Molybdopterin-converting factor subunit 2 is part of the enzyme that supplies sulfur during molybdenum cofactor synthesis. The site addressed here lay across its strands and the adjoining loops and helices.

Target sequence: MSTNFGLLGAHISAEPISAPDIATAETGAVVLFDGIVRNHDSGRGVKLLTYTAHPSAQQEIERVAADVAAAFPAVRLWCAHRTGPLEIGESAFIVAAASAHRKDAFEAASTCADRVKAEVPIWKEQLHTDDTTTWVGLE

Starting minibinder, 94 residues: QSKPPEILKERELELNGKPILVSEFVASSGKEKLMVFEKKDRRLRPLQLALKIKENTFEVGGKKANIDVIELLKKHGIELVIKNPKNYKLVKFQ

Folding the sequences together gives this model.
Amino acid sequence: MSTNFGLLGAHISAEPISAPDIATAETGAVVLFDGIVRNHDSGRGVKLLTYTAHPSAQQEIERVAADVAAAFPAVRLWCAHRTGPLEIGESAFIVAAASAHRKDAFEAASTCADRVKAEVPIWKEQLHTDDTTTWVGLE
Amino acid sequence: QSKPPEILKERELELNGKPILVSEFVASSGKEKLMVFEKKDRRLRPLQLALKIKENTFEVGGKKANIDVIELLKKHGIELVIKNPKNYKLVKFQ
């Protein structure tokens, strides 16, 4: 049985995202980067987190992920970035990498995450409310 | 569910001798937004995001405000507004 290496998918999604099962018998070292929304500012709560993607983002995430997969030919690679409003606990960005050797999977996942953040036109927007009862703008 | 993002209008400008793309678009949320990119080696490097508040006026988004980009757009009739400057890291184009 042969293992198919390369890019399995790269997606900009307005729908909830989750990592597919990408391991095979020959690629049991799996690395998952899961960028989960958290309440992170201890002095201030984040009330709404929204990701905006420029129309070119799908083409750009495909290009970036393909370049990474080509640089790591022994890796099975998949990634997706969520858009729109997200709640605490939802995944904003996922990279999944599988290989026979864990170093390849770690390096591919790290490289993909770094390059997507640097090169794909996706923007994070945080909306806060003050201590008084106010309407958080619908955006 | 929400729609795919759609480009409304794009302009090509220059900042410090480097090509800049200013792209107005409708986000998946239905909100009109503006992104500013440096065009580099067949890539679009994002420099600034802003949310439309009225014609030719956008409020700076994110946590960074690129002052060189803001100044450039002002020269071309696009106002980027920073409502509370102390909430932003002020950065320069580079």
């Amino acid at each position: 049985m042969s293992t198919n290496f390369g890019l399995l998918g790269a997606h900009i999604s307005a729908e909830p995202i989750s990592a597919p099962d990408i391991a095979t018998a020959e690629t049991g070292a799996v690395v998952l980067f899961d960028g989960i929304v958290r309440n992170h500012d201890s002095g201030r709560g984040v009330k709404l987190l929204t990701y905006t993607a420029h129309p070119s983002a799908q083409q750009e995430i495909e290009r970036v992920a393909a370049d990474v997969a080509a640089a790591f030919p022994a890796v099975r690679l998949w990634c997706a970035h969520r858009t729109g409003p997200l709640e605490i606990g939802e995944s904003a960005f996922i990279v999944a990498a599988a290989s026979a050797h864990r170093k390849d999977a770690f390096e591919a996942a790290s490289t993909c995450a770094d390059r997507v953040k640097a090169e794909v036109p996706i923007w994070k927007e945080q909306l806060h409310t003050d201590d008084t009862t106010t309407w958080v703008g619908l955006e | 569910q929400s729609k795919p993002p759609e480009i409304l209008k794009e302009r090509e400008l220059e900042l410090n001798g480097k090509p800049i793309l200013v792209s107005e678009f409708v986000a998946s949320s239905g909100k009109e937004k503006l992104m500013v990119f440096e065009k580099k080696d067949r890539r679009l490097r994002p420099l600034q995001l802003a949310l439309k508040i009225k014609e030719n006026t956008f409020e700076v988004g994110g946590k960074k405000a690129n002052i060189d980009v803001i100044e450039l757009l002002k020269k071309h009739g696009i106002e980027l507004v920073i409502k509370n400057p102390k909430n932003y890291k002020l950065v320069k184009f580079q």

The starting binder laid its strands over target T52, H54, P55, P121 and W123, with charged contacts around the edges. All structures and outcomes here came from computation, with no laboratory assay behind them. Each candidate made replacements in the binder and was compared with its parent, the best design up to then.

## Candidate 1

In E10L+F25H+L51F+K63D, F25 had rested on target T52, H54 and P55, and K63 had hydrogen-bonded to target Q126. E10 had grazed target H54, and L51 had no regular partner. With these replacements, the predicted association deteriorated sharply, leaving no reliable pose. A polar histidine may have suited the F25 patch poorly, but no replacement could be blamed individually.

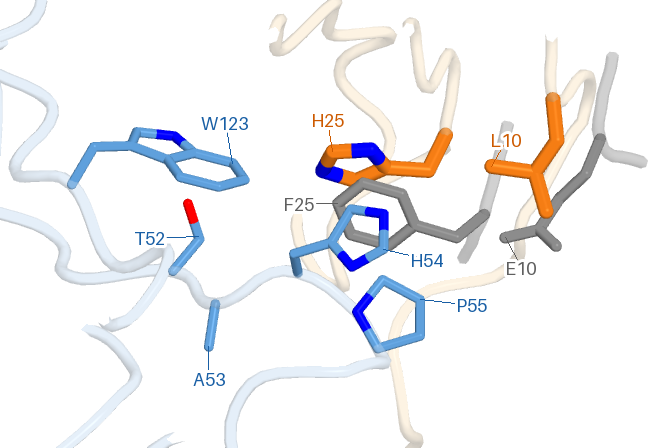
F25H and E10L near target T52, H54 and P55, with old side chains gray, new ones orange and target residues blue. Throughout, dashed lines are the polar contacts of just the one model drawn; some don't hold up in repeat predictions, and the text doesn't count them.

## Candidate 2

M35I changed a third-strand methionine lying against target H54 and W123. Modelled in complex, this variant seemed no different as a binder, and the parent was kept. Isoleucine met the same two rings in a shifted pose, suggesting that the branched side chain was accommodated without benefit.

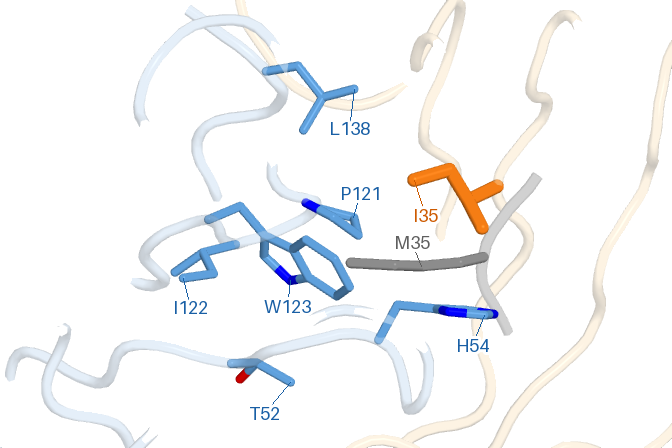
M35I beside target H54, P121 and W123.

## Candidate 3

Next came E6D+I7T+F25H+N87M. I7 had joined F25 against target H54 and P55, while E6 and N87 had only brushed target P55 and R44, respectively. Relative to the parent, predicted affinity fell steeply, and the complex could not be modelled with confidence. Making two neighboring hydrophobic contacts more polar was a plausible cause.

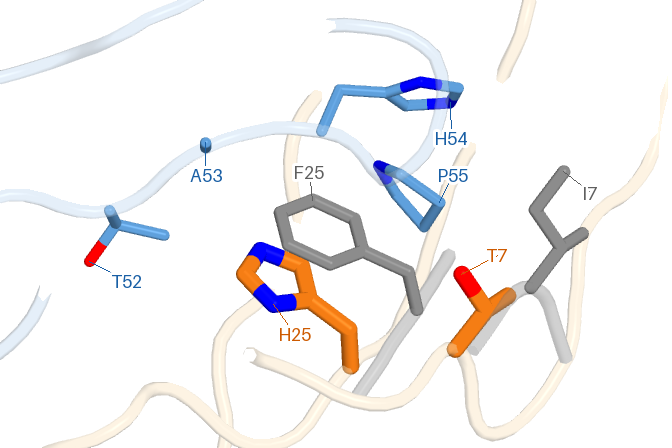
F25H and I7T near target T52, H54 and P55.

## Candidate 4

S23N replaced a second-strand serine that hydrogen-bonded to target H54. Computationally, this binder bound far less favorably than the parent and found no dependable pose. Asparagine can also form hydrogen bonds, so its greater size and different geometry were the likely problem.

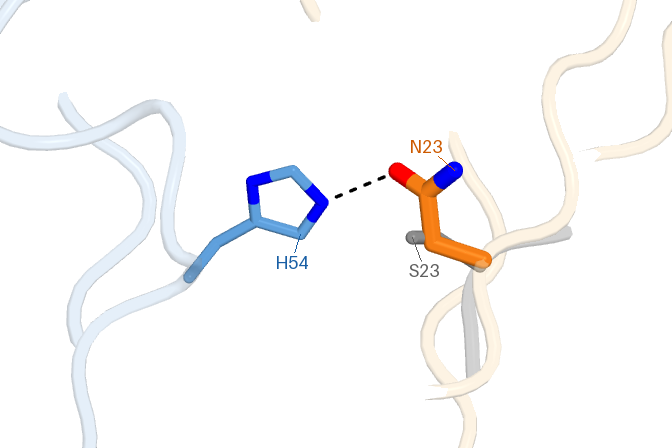
S23N beside target H54.

## Candidate 5

In Q1P+P5F+M35Y+R43Y, Q1 had skimmed target E15, P5 had touched target P55, and M35 had met target H54 and W123. R43 had formed a salt bridge with target E119. The predicted association deteriorated greatly, with no credible pose. Three new aromatic rings may have crowded the interface, though their effects could not be separated.

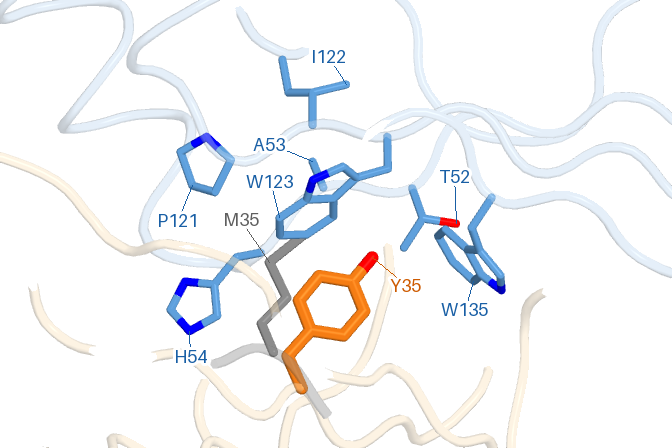
M35Y among target H54, P121 and W123.

## Candidate 6

L51K changed a fourth-strand leucine with no lasting target contact. The modelled variant appeared to bind about as well as the parent and was not adopted. The pose moved, bringing K51 against target W135 and binder K33 against target W123. Those gains may have been offset as binder I7 left target H54, and binder F25 and K33 lost interactions with target T52.

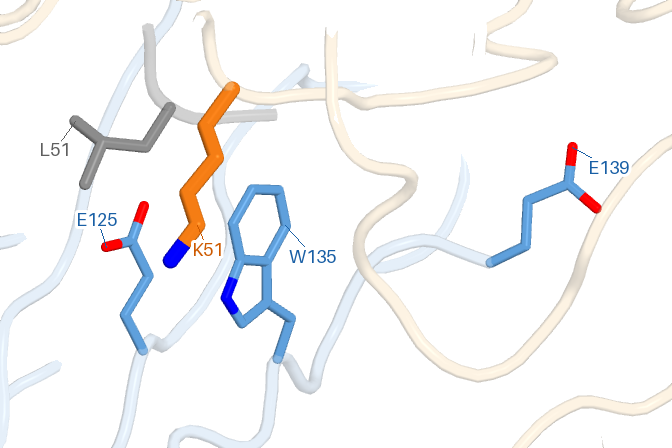
L51K near target E125, W135 and E139.

## Candidate 7

R43K replaced the fourth-strand arginine that paired with target E119 but also sat near the positive target residues R63 and R115. Predicted affinity was neither raised nor lowered, so the parent stayed. Lysine preserved the salt bridge and remained near R115, which suggested that either positive side chain served.

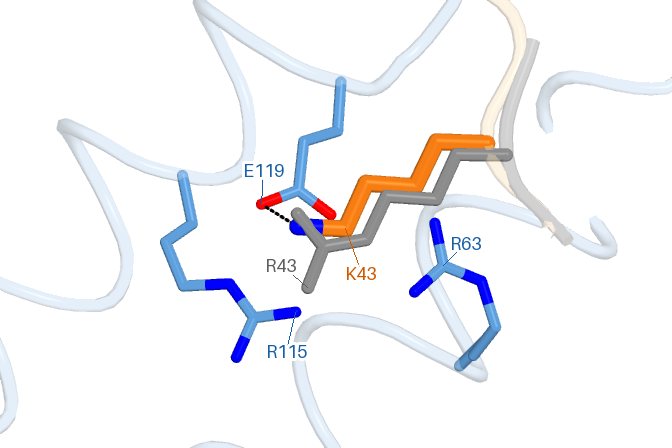
R43K among target R63, R115 and E119.

## Candidate 8

M35A shortened the methionine lying against target H54 and W123. Computationally, this binder bound more favorably and became the parent. Alanine made only glancing contact with those rings. Binder P46 gained contact with target E119, while I7 lost target H54. Since isoleucine had brought no benefit, removing bulk may have let the surrounding surfaces settle together better.

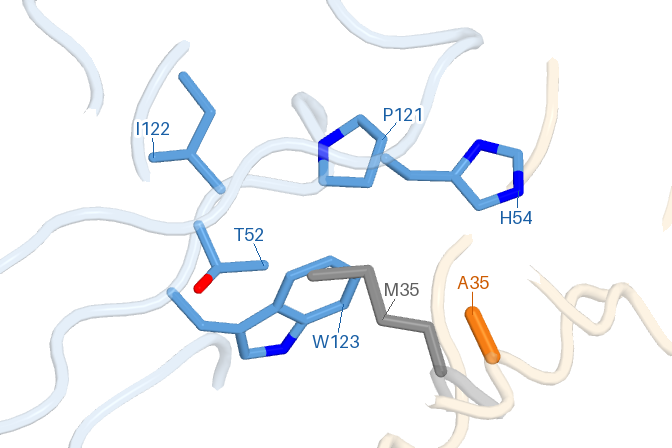
M35A beside target H54, P121 and W123.

## Candidate 9

In A35Y+F37I+R42D+L49V, A35 had grazed target H54 and W123, and R42 had grazed target E60 and R63. F37 had covered target H54 and P121, and L49 target W123 and W135. The predicted association weakened drastically, and no trustworthy pose emerged. Adding bulk at 35 while trimming two hydrophobic contacts may have spoiled the fit.

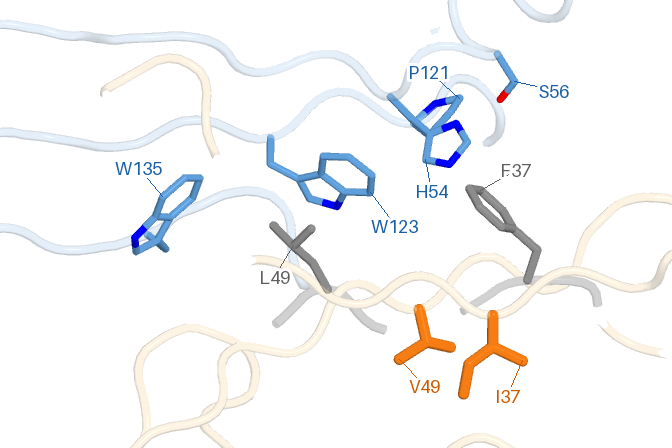
F37I and L49V near target H54, P121, W123 and W135.

## Candidate 10

L44R changed a fourth-strand leucine in faint contact with target S56, E60 and E119. Modelled in complex, the variant seemed a weaker binder and was dropped. Arginine formed a salt bridge with target E60, but the pose shifted, binder R43 left target R63, and contacts appeared elsewhere. These changes did not readily explain the loss, although exposed salt bridges often repay little of the cost of shedding water.

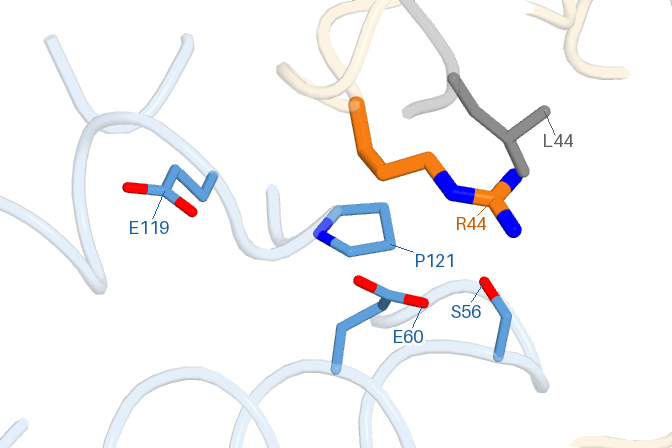
L44R near target S56, E60 and E119, with the parent overlaid on the candidate's pose.

## Candidate 11

E10D+F25L+K31R+L51I kept each residue's broad chemical character. E10 had brushed target H54, F25 had covered target T52, H54 and P55, K31 had paired with target E125, and L51 had leaned on target W135. Predicted affinity dropped severely, with no reliable pose. Shape may have mattered here, since leucine lacks phenylalanine's flat face, but the other replacements could also have contributed.

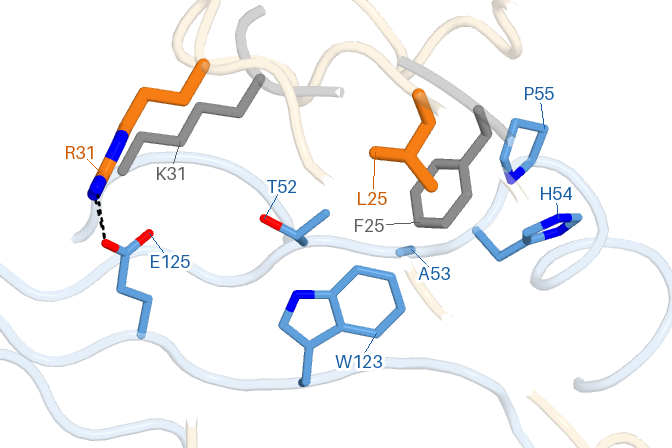
F25L and K31R near target T52, H54, P55 and E125.

## Candidate 12

F25A+A27L+A35M+K64G removed the ring over target T52, H54 and P55 and the lysine touching target E139. It also enlarged A27, which had skimmed target T52, and A35, beside target H54 and W123. Computationally, this binder bound far less favorably and had no convincing pose. Methionine at 35 had been compatible with a pose earlier, so suspicion fell more on the other replacements, particularly F25A.

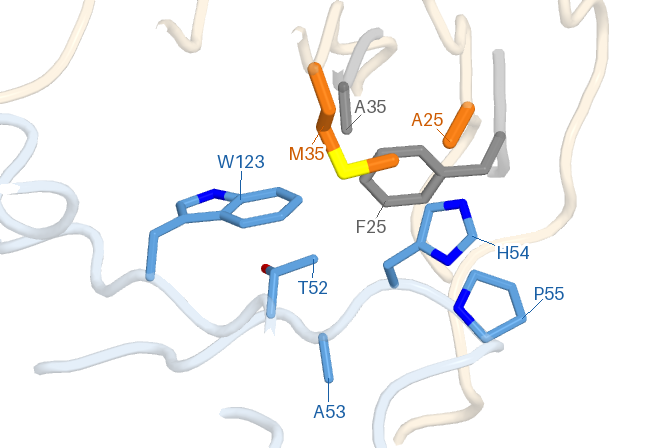
F25A and A35M near target T52, H54, P55 and W123.

## Candidate 13

In P5K+E6K+F25R+R42F, P5 and F25 had both rested on target P55. E6 had brushed that proline, and R42 had brushed target E60 and R63. The predicted association deteriorated markedly, and the binder could not be confidently placed. Flexible, charged side chains were probably poor partners for the nonpolar proline ring.

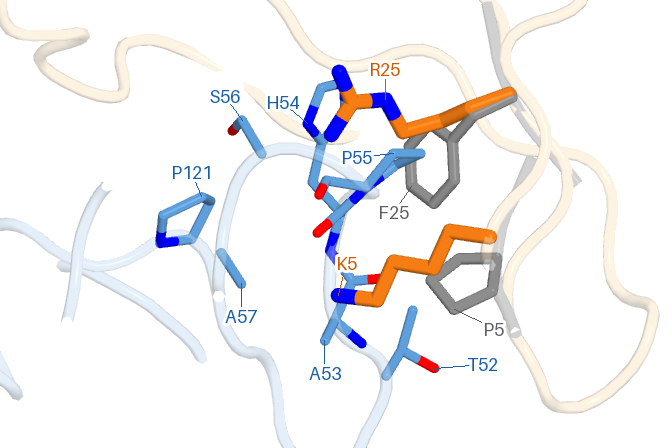
P5K and F25R near target H54 and P55, with the candidate overlaid on the parent's pose.

## Candidate 14

A35I+F37W+R43M+K64E enlarged two residues facing target H54. It also neutralized R43, which had paired with target E119, and reversed the charge of K64, which had touched target E139. The modelled variant seemed a much weaker binder, without a dependable pose. Crowding at H54 or less favorable charges near the two glutamates could have been responsible.

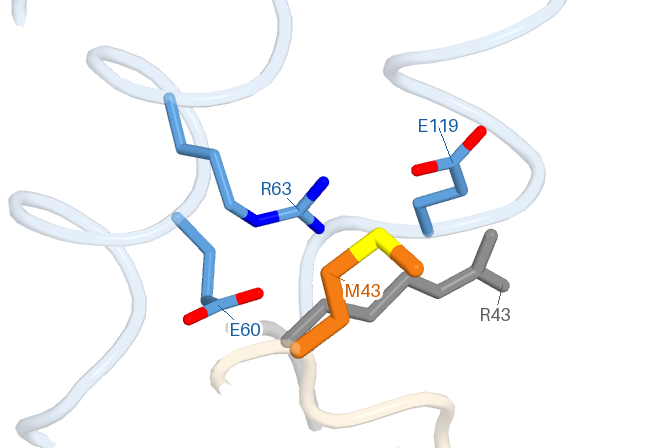
R43M near target E60, R63 and E119, with the candidate overlaid on the parent's pose.

## Candidate 15

E10H+S23H+F25V+R43F altered three residues around target H54: E10 had grazed it, S23 had hydrogen-bonded to it, and F25 had lain against it. R43 had bridged to target E119. Predicted affinity fell far below the parent's, and no credible pose remained. Given the result with asparagine, enlarging S23 might have been enough by itself.

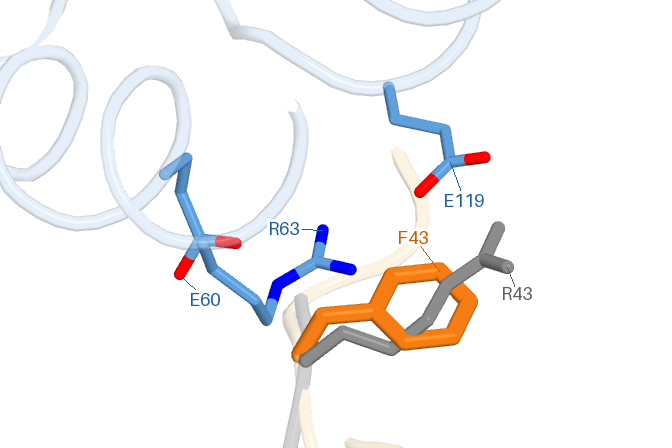
R43F among target E60, R63 and E119.

## Candidate 16

In K33Y+R43K, third-strand K33 had hydrogen-bonded to target T52 and touched target W135, while R43 had paired with target E119. Computationally, this binder bound more favorably, and both replacements were carried forward. Y33 lay against target T52 and hydrogen-bonded to target E125. K43 touched target R63 but lacked the salt bridge. Tyrosine's ring and hydroxyl plausibly suited this partly polar surface, and R43K had been neutral on an earlier parent, but K33Y was never tested alone.

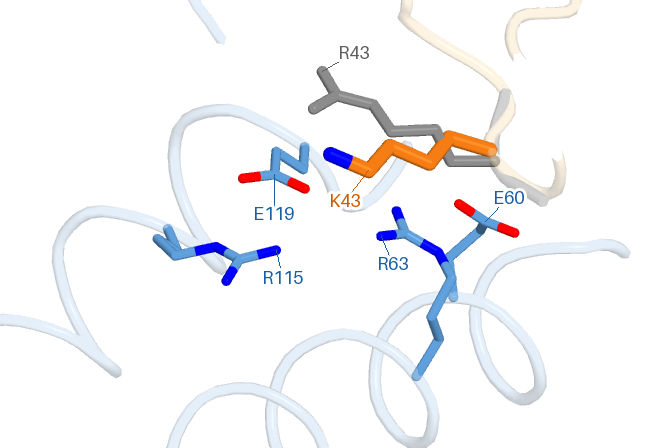
R43K among target E60, R63, R115 and E119.

## Candidate 17

In E10T+E32R+F37M+E79N, third-strand F37 had covered target H54 and P121, and E10 had brushed target H54. E32 and E79 had no regular partners. The predicted association improved, and all four replacements were kept. M37 retained both contacts, while T10, R32 and N79 made no persistent ones. Binder F25 gained target A53, L44 gained target E60, and P46 traded target L138 for P121. Binder K43 also lost its like-charge encounter with target R63. Flexible methionine may have eased the fit, or removing three negative charges may have suited the acidic target.

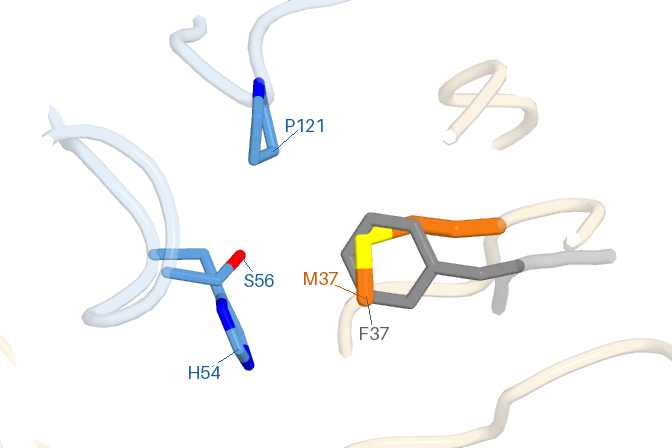
F37M beside target H54, S56 and P121.

## What the predictions favored

The best design was candidate 17, carrying E10T+E32R+K33Y+M35A+F37M+R43K+E79N. It had a confidently modelled interface and was predicted to bind far better than the starting binder.

Final sequence: QSKPPEILKTRELELNGKPILVSEFVASSGKRYLAVMEKKDRKLRPLQLALKIKENTFEVGGKKANIDVIELLKKHGINLVIKNPKNYKLVKFQ

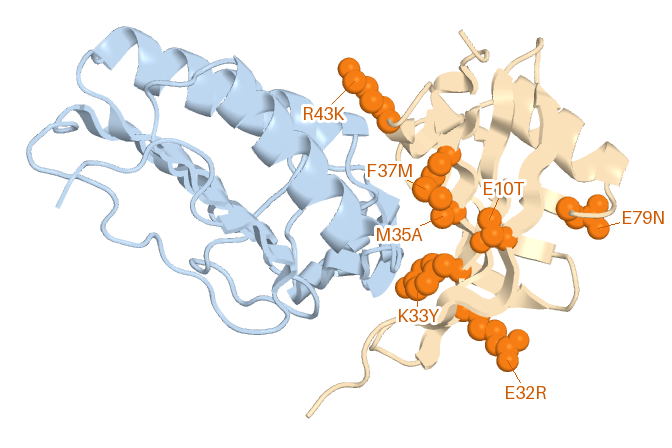
The final complex, with the target pale blue, the binder pale orange and side chains differing from the start as orange spheres.

The predictions favored a close, mostly hydrophobic fit around target H54 and P55. Binder P5, I7 and the flat ring of F25 covered this patch, with the small S23 supplying a hydrogen bond. Every candidate that replaced F25 lost its pose, although each carried other replacements too.

Toward target P121, W123 and W135, the favored arrangement was a small alanine at binder position 35, flanked by nonpolar M37, P46, L49 and L51. At the edge, binder Y33 offered a ring to target T52 and W135 and a hydroxyl to target E125, which also paired with binder K31. Either arginine or lysine served at binder position 43.

The clearest things to avoid were enlarging S23, restoring bulk at 35 and putting arginine at 44. More contact did not reliably help: a new salt bridge accompanied weaker predicted binding, while cutting methionine back to alanine strengthened it.